Mutating a nanobody against a DjlA domain protein

The target is the co-chaperone DjlA N-terminal domain-containing protein from Litorimonas cladophorae.

Target sequence: MKNADTDNVMRAVAHILAVTVLLDRRQKDQEMIEFCHSVMTINQRLRPGVILPRKTILSWYEAEREKIAIALANDTDDTFKTQALEKIRDPELRRSVLASIFAICICDYEFQDEEAAFIKIALNIWKSGMPSLDEMTLIAG

Starting nanobody, numbered sequentially along the chain: EVQLVESGGGLVQAGESLRLSCAASGSISGFAMSGWYRQPPGKQREGVAAIFRFDIESYAESVKGRFAISKANAKNTVYLQMNSLRPEDTAVYYCKVLHGGRYYWGQGTQVTVSS

Folding the sequences together gives this model.
């Protein structure tokens, strides 16, 4: 029972972070490294002792990327993005995911308008406010 | 290349306010991030406040509710309004921006808060 719940939550997290990568159409190696690191980090918190190998994350991403890209191309009213974000309900998880979104966006030193718009949607839906700068110091570098 | 010049530092009493300015040589509307960092005496540099595209703001926990970051695009200037200053806010304050795939730093301005 609880394994199915945490699997669904991890799928929702990975989905949101993949949306973030795909908003920047240039599939840069640094964004994929940060994506995998973020998924693995959140998985360790949510499912301690459950190993999620990098290659499993990458295989999932390759299987899903085209479907997500098509959904984003058709998302003129932000419904797809909003529905993805609404699957995360825990306030502490929302803060962790938002910090990961920022890490992905800034890791290649190119912060796109589409990425910033996605962050503003998340802030509006989640009502939790920005993570503190202390939580995001790794972005600086 | 971006050059950054901080000003507005000084000696103030606890509880007073101070506004720091960071004048940039380029258009600040194009910066991915503009921020303020500080180095307290004998400690490592730490983030204070940052403003991102679409005016998304973030603050260190120690300054939330007391400090406010803002920018004036027409003046190519980033500001840090510091209210209710405390002795522990004493530090050299640095401006930092992210532009064109690179970070740029100012030279710093000293803020000293006496009790």
């Amino acid at each position: 029972m609880k394994n199915a719940d945490t699997d669904n939550v991890m799928r929702a997290v990975a989905h949101i972070l993949a949306v973030t990568v795909l908003l920047d159409r240039r599939q840069k190696d640094q964004e994929m490294i940060e994506f995998c690191h973020s998924v693995m980090t959140i998985n360790q918190r949510l499912r301690p002792g459950v190993i999620l190998p990098r290659k499993t994350i990458l295989s999932w991403y390759e299987a899903e990327r085209e479907k997500i890209a098509i959904a984003l191309a058709n998302d003129t009213d932000d419904t797809f993005k909003t529905q993805a974000l609404e699957k995360i309900r825990d306030p502490e998880l929302r803060r962790s995911v938002l910090a990961s979104i920022f890490a992905i966006c800034i890791c290649d030193y190119e912060f796109q308008d589409e990425e910033a718009a996605f962050i503003k949607i998340a802030l509006n839906i989640w009502k939790s406010g920005m993570p503190s700068l202390d939580e995001m110091t790794l972005i600086a570098g | 290349e971006v050059q950054l010049v901080e000003s507005g530092g000084g000696l103030v009493q606890a509880g007073e306010s101070l506004r720091l300015s960071c004048a940039a040589s380029g258009s600040i509307s194009g910066f991915a991030m503009s921020g303020w960092y500080r180095q307290p005496p004998g400690k490592q540099r730490e983030g204070v406040a940052a403003i991102f595209r679409f005016d998304i703001e973030s603050y260190a926990e120690s300054v939330k509710g007391r400090f406010a970051i803002s920018k004036a695009n027409a003046k190519n200037t980033v500001y840090l309004q510091m209210n209710s200053l405390r002795p522990e806010d004493t530090a050299v304050y640095y401006c930092k921006v992210l532009h064109g795939g690179r970070y740029y730093w100012g030279q710093g301005t000293q803020v000293t808060v006496s009790s």

All structures and outcomes here are computed predictions, not assay measurements.

Problem: Should I expect F54N, in the binder's CDR2, to boost binding?

Solution: No, expect a steep decline. F54 lies against the target's helical residues D113, A116, A117 and K120, and its backbone hydrogen-bonds to K120. With asparagine, the complex cannot be modelled reliably. A small polar side chain probably covers this surface poorly. The starting design remains the reference, the best design so far.

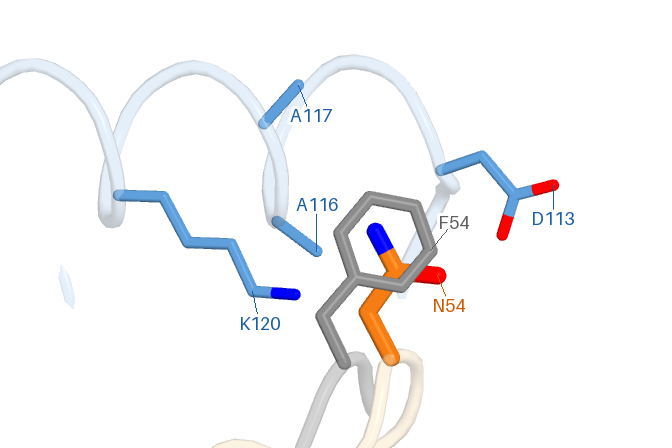
F54N near target D113, A116, A117 and K120, with the old side chain gray, the new one orange and target residues blue. Dashes in these pictures mark polar contacts in a single prediction; the text goes by what most predictions agree on, which may be fewer bonds.

Problem: May I ask whether Y59F, in CDR2, is bad news for binding?

Solution: No, the prediction is neither good nor bad. Y59 makes a backbone-to-backbone hydrogen bond with target L133, whereas F59 only grazes target S132. Binder E61 loses its contacts with target S132 and D134, but binder Y37 reaches L133 and binder G47 bonds to D134, perhaps compensating. The reference stands.

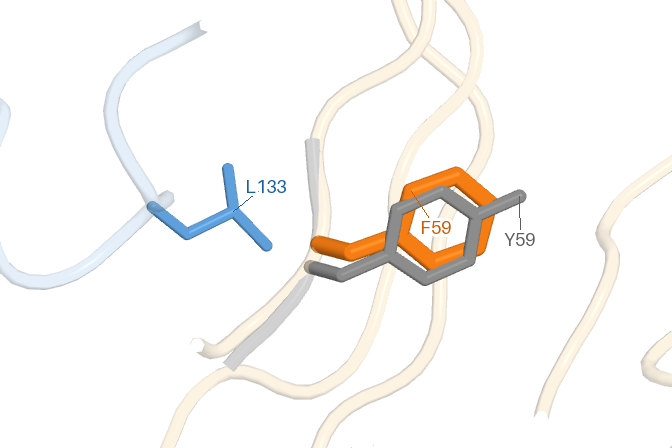
Y59F beside target L133.

Problem: Does the CDR2 mutant with R53E and F54I gain or lose affinity?

Solution: Neither; predicted affinity is about the same. Position 53 gives up its salt bridge with target D113 and brings a negative charge near target E110, yet still bonds to the backbone of target F111. I54 meets target F111, A116 and I119 as the binder shifts position. Isoleucine may preserve nonpolar contact that asparagine cannot, though the paired mutation clouds the comparison. Neither is kept.

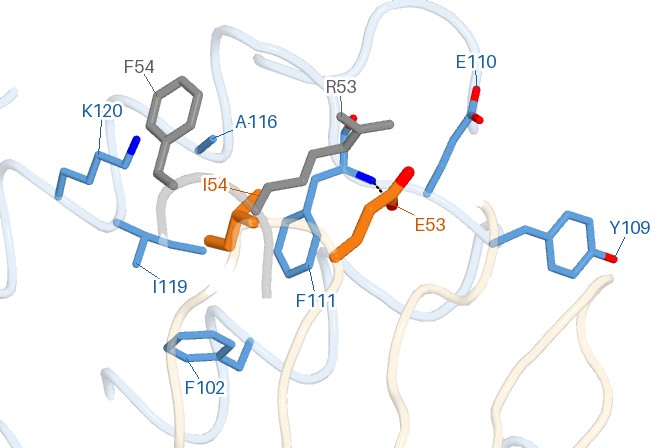
R53E and F54I near target E110, F111, A116 and I119.

Problem: Do R53K and S58A, both in CDR2, reduce the binder's hold on the target?

Solution: No, the modelled hold becomes firmer. Like arginine, K53 pairs with target D113, rests on target F111 and bonds to its backbone. A58 gives up serine's hydrogen bonds to the backbone of target P131 and L133, leaving only light contact, while binder A32 gains target E110. Those bonds appear dispensable, but neither mutation can be credited alone. This mutant becomes the reference.

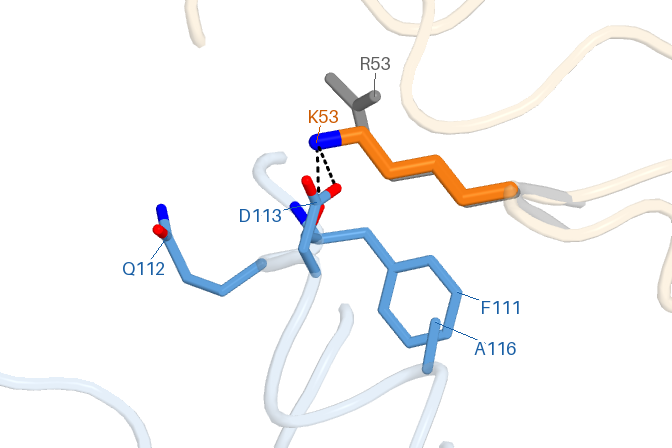
R53K with target F111, Q112, D113 and A116.

Problem: Should I expect E57I, in CDR2, to boost binding?

Solution: Yes, a boost is predicted. Both side chains only brush target M130, and binder A32 loses contact with target E110 and F111, so the contacts do not explain the gain. Removing a negative charge might help near an acidic target surface. E57I joins the reference.

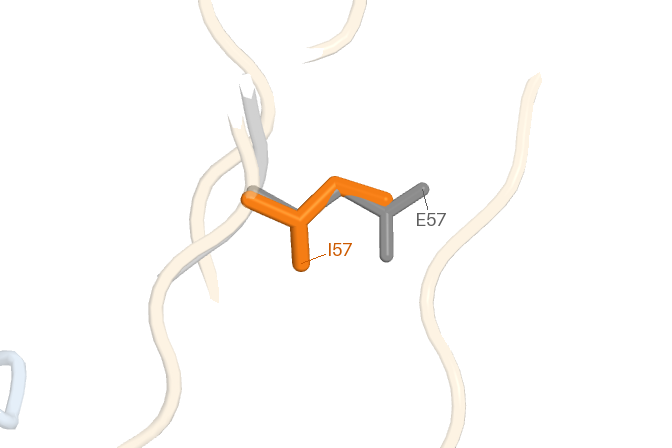
E57I, with no target residue close enough to be drawn.

Problem: Is A50V, in CDR2, bad news for binding?

Solution: No, it is computed to be about neutral. A50 only just reaches target L133 in the reference, while the larger valine settles against target L133 and I139. There seems to be room here, but filling it brings no clear reward. The reference keeps alanine.

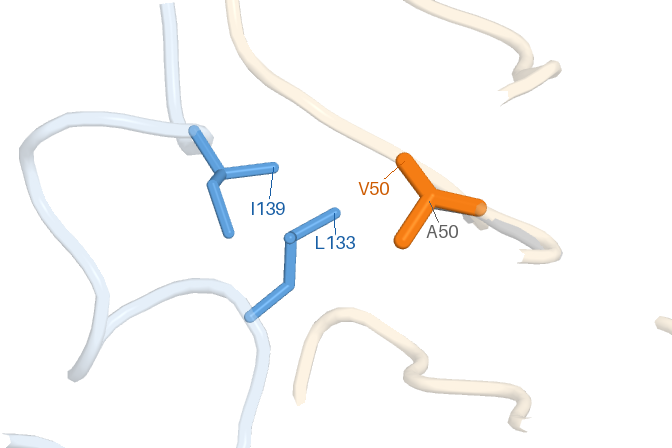
A50V with target L133 and I139.

Problem: Tell me whether the CDR3 mutant L98F gains or loses affinity.

Solution: It is predicted to lose a great deal. L98 rests against Y109 in a target loop, whereas F98 merely skims target D108. Binder Y37, G47 and F54 also lose contacts with target G141, A140 and A117, respectively. The rigid ring probably fits poorly where leucine sits, unsettling the wider interface. Leucine stays.

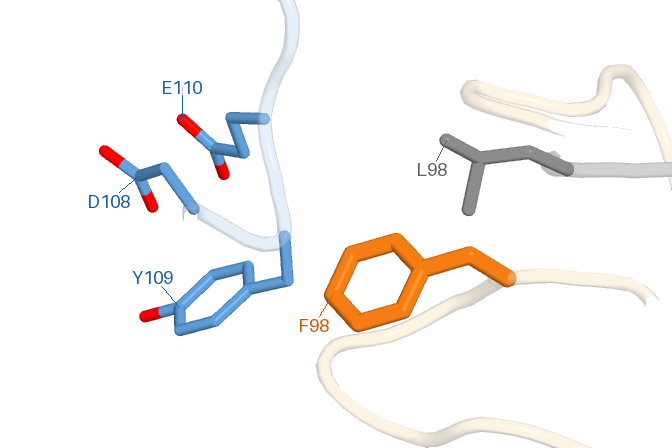
L98F near target D108, Y109 and E110.

Problem: Does F52I, in CDR2, reduce how well the binder holds on?

Solution: Yes, the predicted hold is greatly reduced. F52 nestles among target F102, F111 and I139, and with isoleucine no dependable binding arrangement emerges. Both residues are nonpolar, so this site likely needs the ring's size and flat shape. The reference is unchanged.

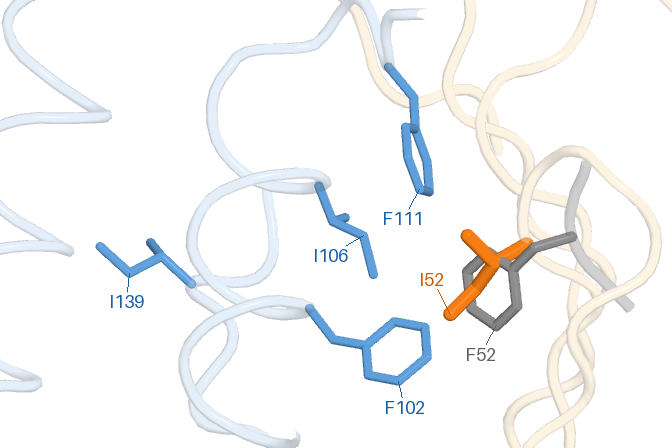
F52I among target F102, I106, F111 and I139.

Problem: Should I expect I57T in CDR2, with G101M in CDR3, to boost binding?

Solution: No, expect a large decline. T57, like I57, hardly meets target M130. G101 grazes target Y109, and methionine adds only faint contact with target D108 and E110. These contacts leave the drop unexplained. Losing glycine's flexibility or isoleucine's nonpolar bulk could be responsible. Both mutations are dropped.

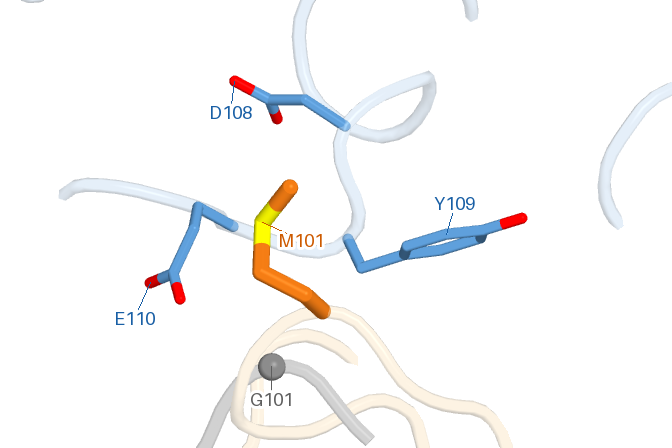
G101M near target D108, Y109 and E110.

Problem: Would L98R, in CDR3, be bad news for binding?

Solution: Yes, the prediction is bad news. Arginine hydrogen-bonds to the backbone of target I106 and C107, but abandons leucine's contact with target Y109. Binder Y37, F54 and I56 lose contacts too. Together with L98F, this suggests that a close fit against Y109 matters more than added hydrogen bonds. The reference retains L98.

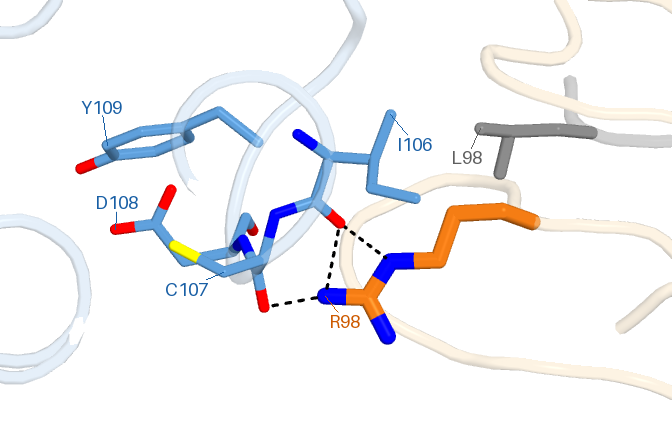
L98R with target I106, C107, D108 and Y109.

Problem: Does the CDR3 mutant Y103Q gain or lose affinity?

Solution: It gains predicted affinity. Glutamine lies against target Y109 just as tyrosine does, and binder A32 recovers contact with target E110 and F111. A slimmer side chain may let the binder sit closer to this target loop. Y103Q enters the reference.

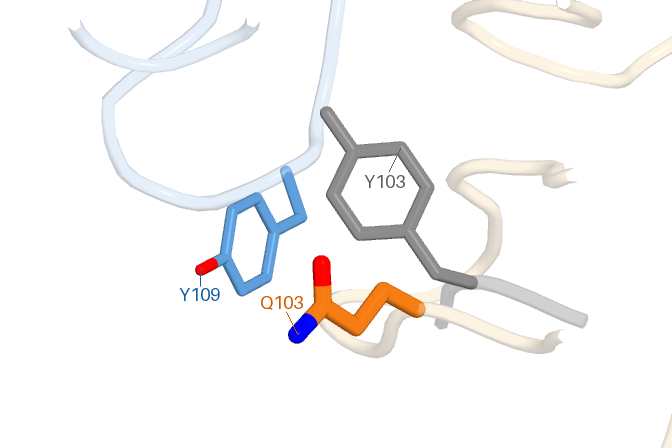
Y103Q beside target Y109.

Problem: If you don't mind my asking, does G100A, in CDR3, loosen the binder's hold?

Solution: No, the modelled hold is essentially unaffected. Glycine and alanine both sit at the fringe of target Y109 and E110, where an extra methyl group apparently matters little. The reference keeps glycine.

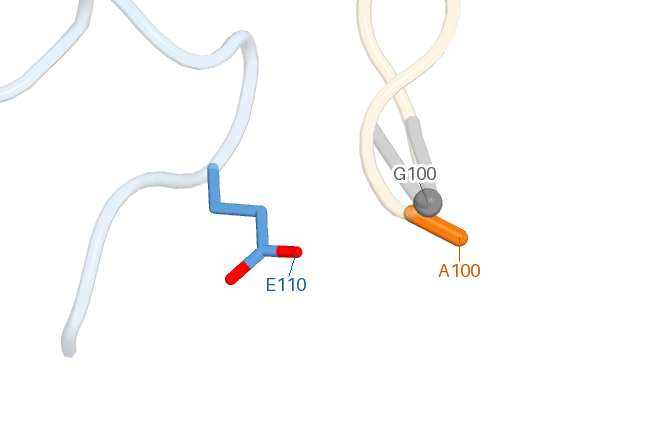
G100A near target E110.

Problem: Should I expect A32K in CDR1, with R102V in CDR3, to boost binding?

Solution: No, expect a sharp decline. A32 touches target E110 and F111. K32 leaves E110 and bonds to the F111 backbone, while binder K53 loses its own bond there. Position 102 stays marginal to target Y109. The neighboring lysines may compete, but the loss of R102 could also be responsible. Neither mutation is kept.

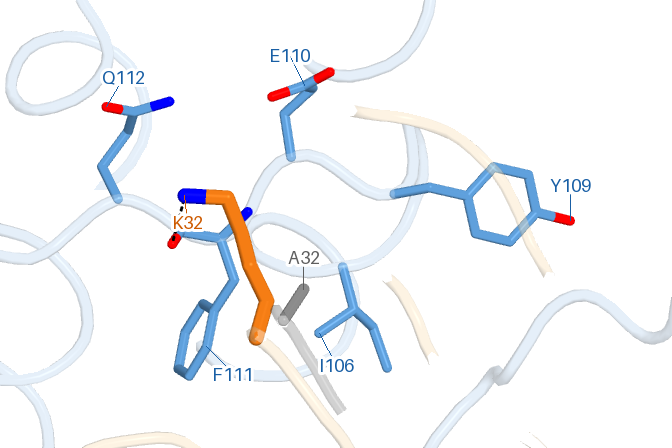
A32K near target Y109, E110, F111 and Q112.

Problem: Is I56F in CDR2, with H99F in CDR3, bad news for binding?

Solution: No, the prediction is good news. F56 keeps isoleucine's contacts with target F102, A116, I119, K120 and M130, and extends to target F111 and L123. Binder F54 gains target F111 and Q112, although binder K53 loses its salt bridge and hydrogen bond. Position 99 still only brushes target Y109. Fuller coverage of the nonpolar patch is a plausible cause, but I56F is not tested alone. Both mutations join the reference.

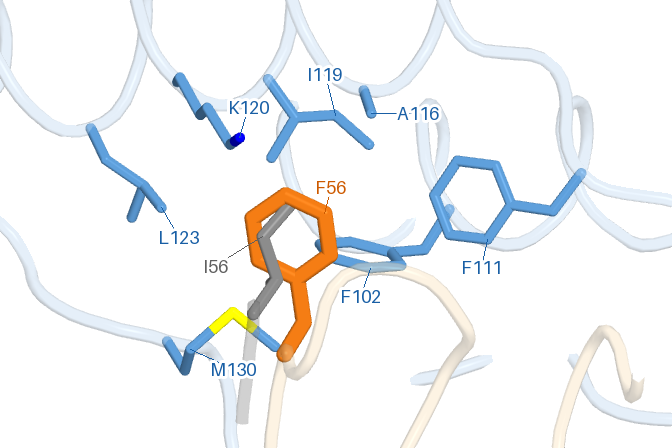
I56F among target F102, F111, A116, I119, K120, L123 and M130.

Problem: Does the CDR3 mutant with F99V and Q103D gain or lose affinity?

Solution: Neither; computed affinity is about level. V99 remains at the edge of target Y109, and the shorter D103 keeps only a trace of glutamine's contact with that ring. This margin seems tolerant of change. The reference stands.

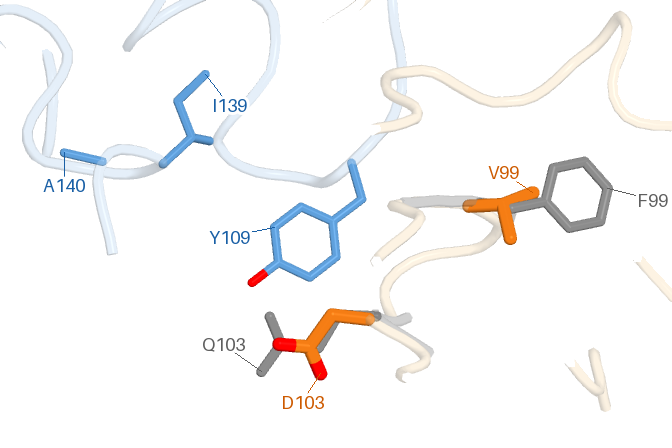
F99V and Q103D near target Y109, I139 and A140.

The best design carries R53K, I56F, E57I, S58A, H99F and Y103Q. It is predicted to bind far better than the start, with a confidently modelled interface.

Final sequence: EVQLVESGGGLVQAGESLRLSCAASGSISGFAMSGWYRQPPGKQREGVAAIFKFDFIAYAESVKGRFAISKANAKNTVYLQMNSLRPEDTAVYYCKVLFGGRQYWGQGTQVTVSS

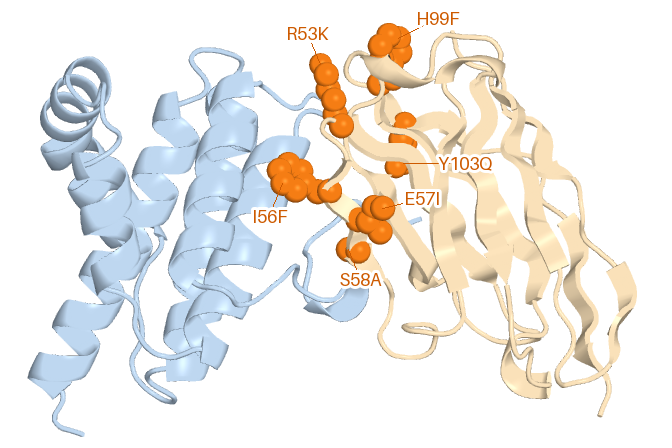
The final complex, with the target pale blue, the binder pale orange and side chains that differ from the start as orange spheres.

For this target, the predictions favor a nonpolar CDR2 face. Binder F52 and F56 cover the patch around target F102 and F111, while position 54 suits a large nonpolar side chain against target A116. Binder A50, A58 and the backbone of Y59 meet target L133. In CDR3, leucine at 98 and glutamine at 103 suit target Y109. Isoleucine is preferred to glutamate at binder position 57, and the salt bridge from position 53 appears optional.

The predictions argue against asparagine at binder position 54, isoleucine at 52, and phenylalanine or arginine at 98. They also disfavor I57T with G101M and A32K with R102V, though only as pairs.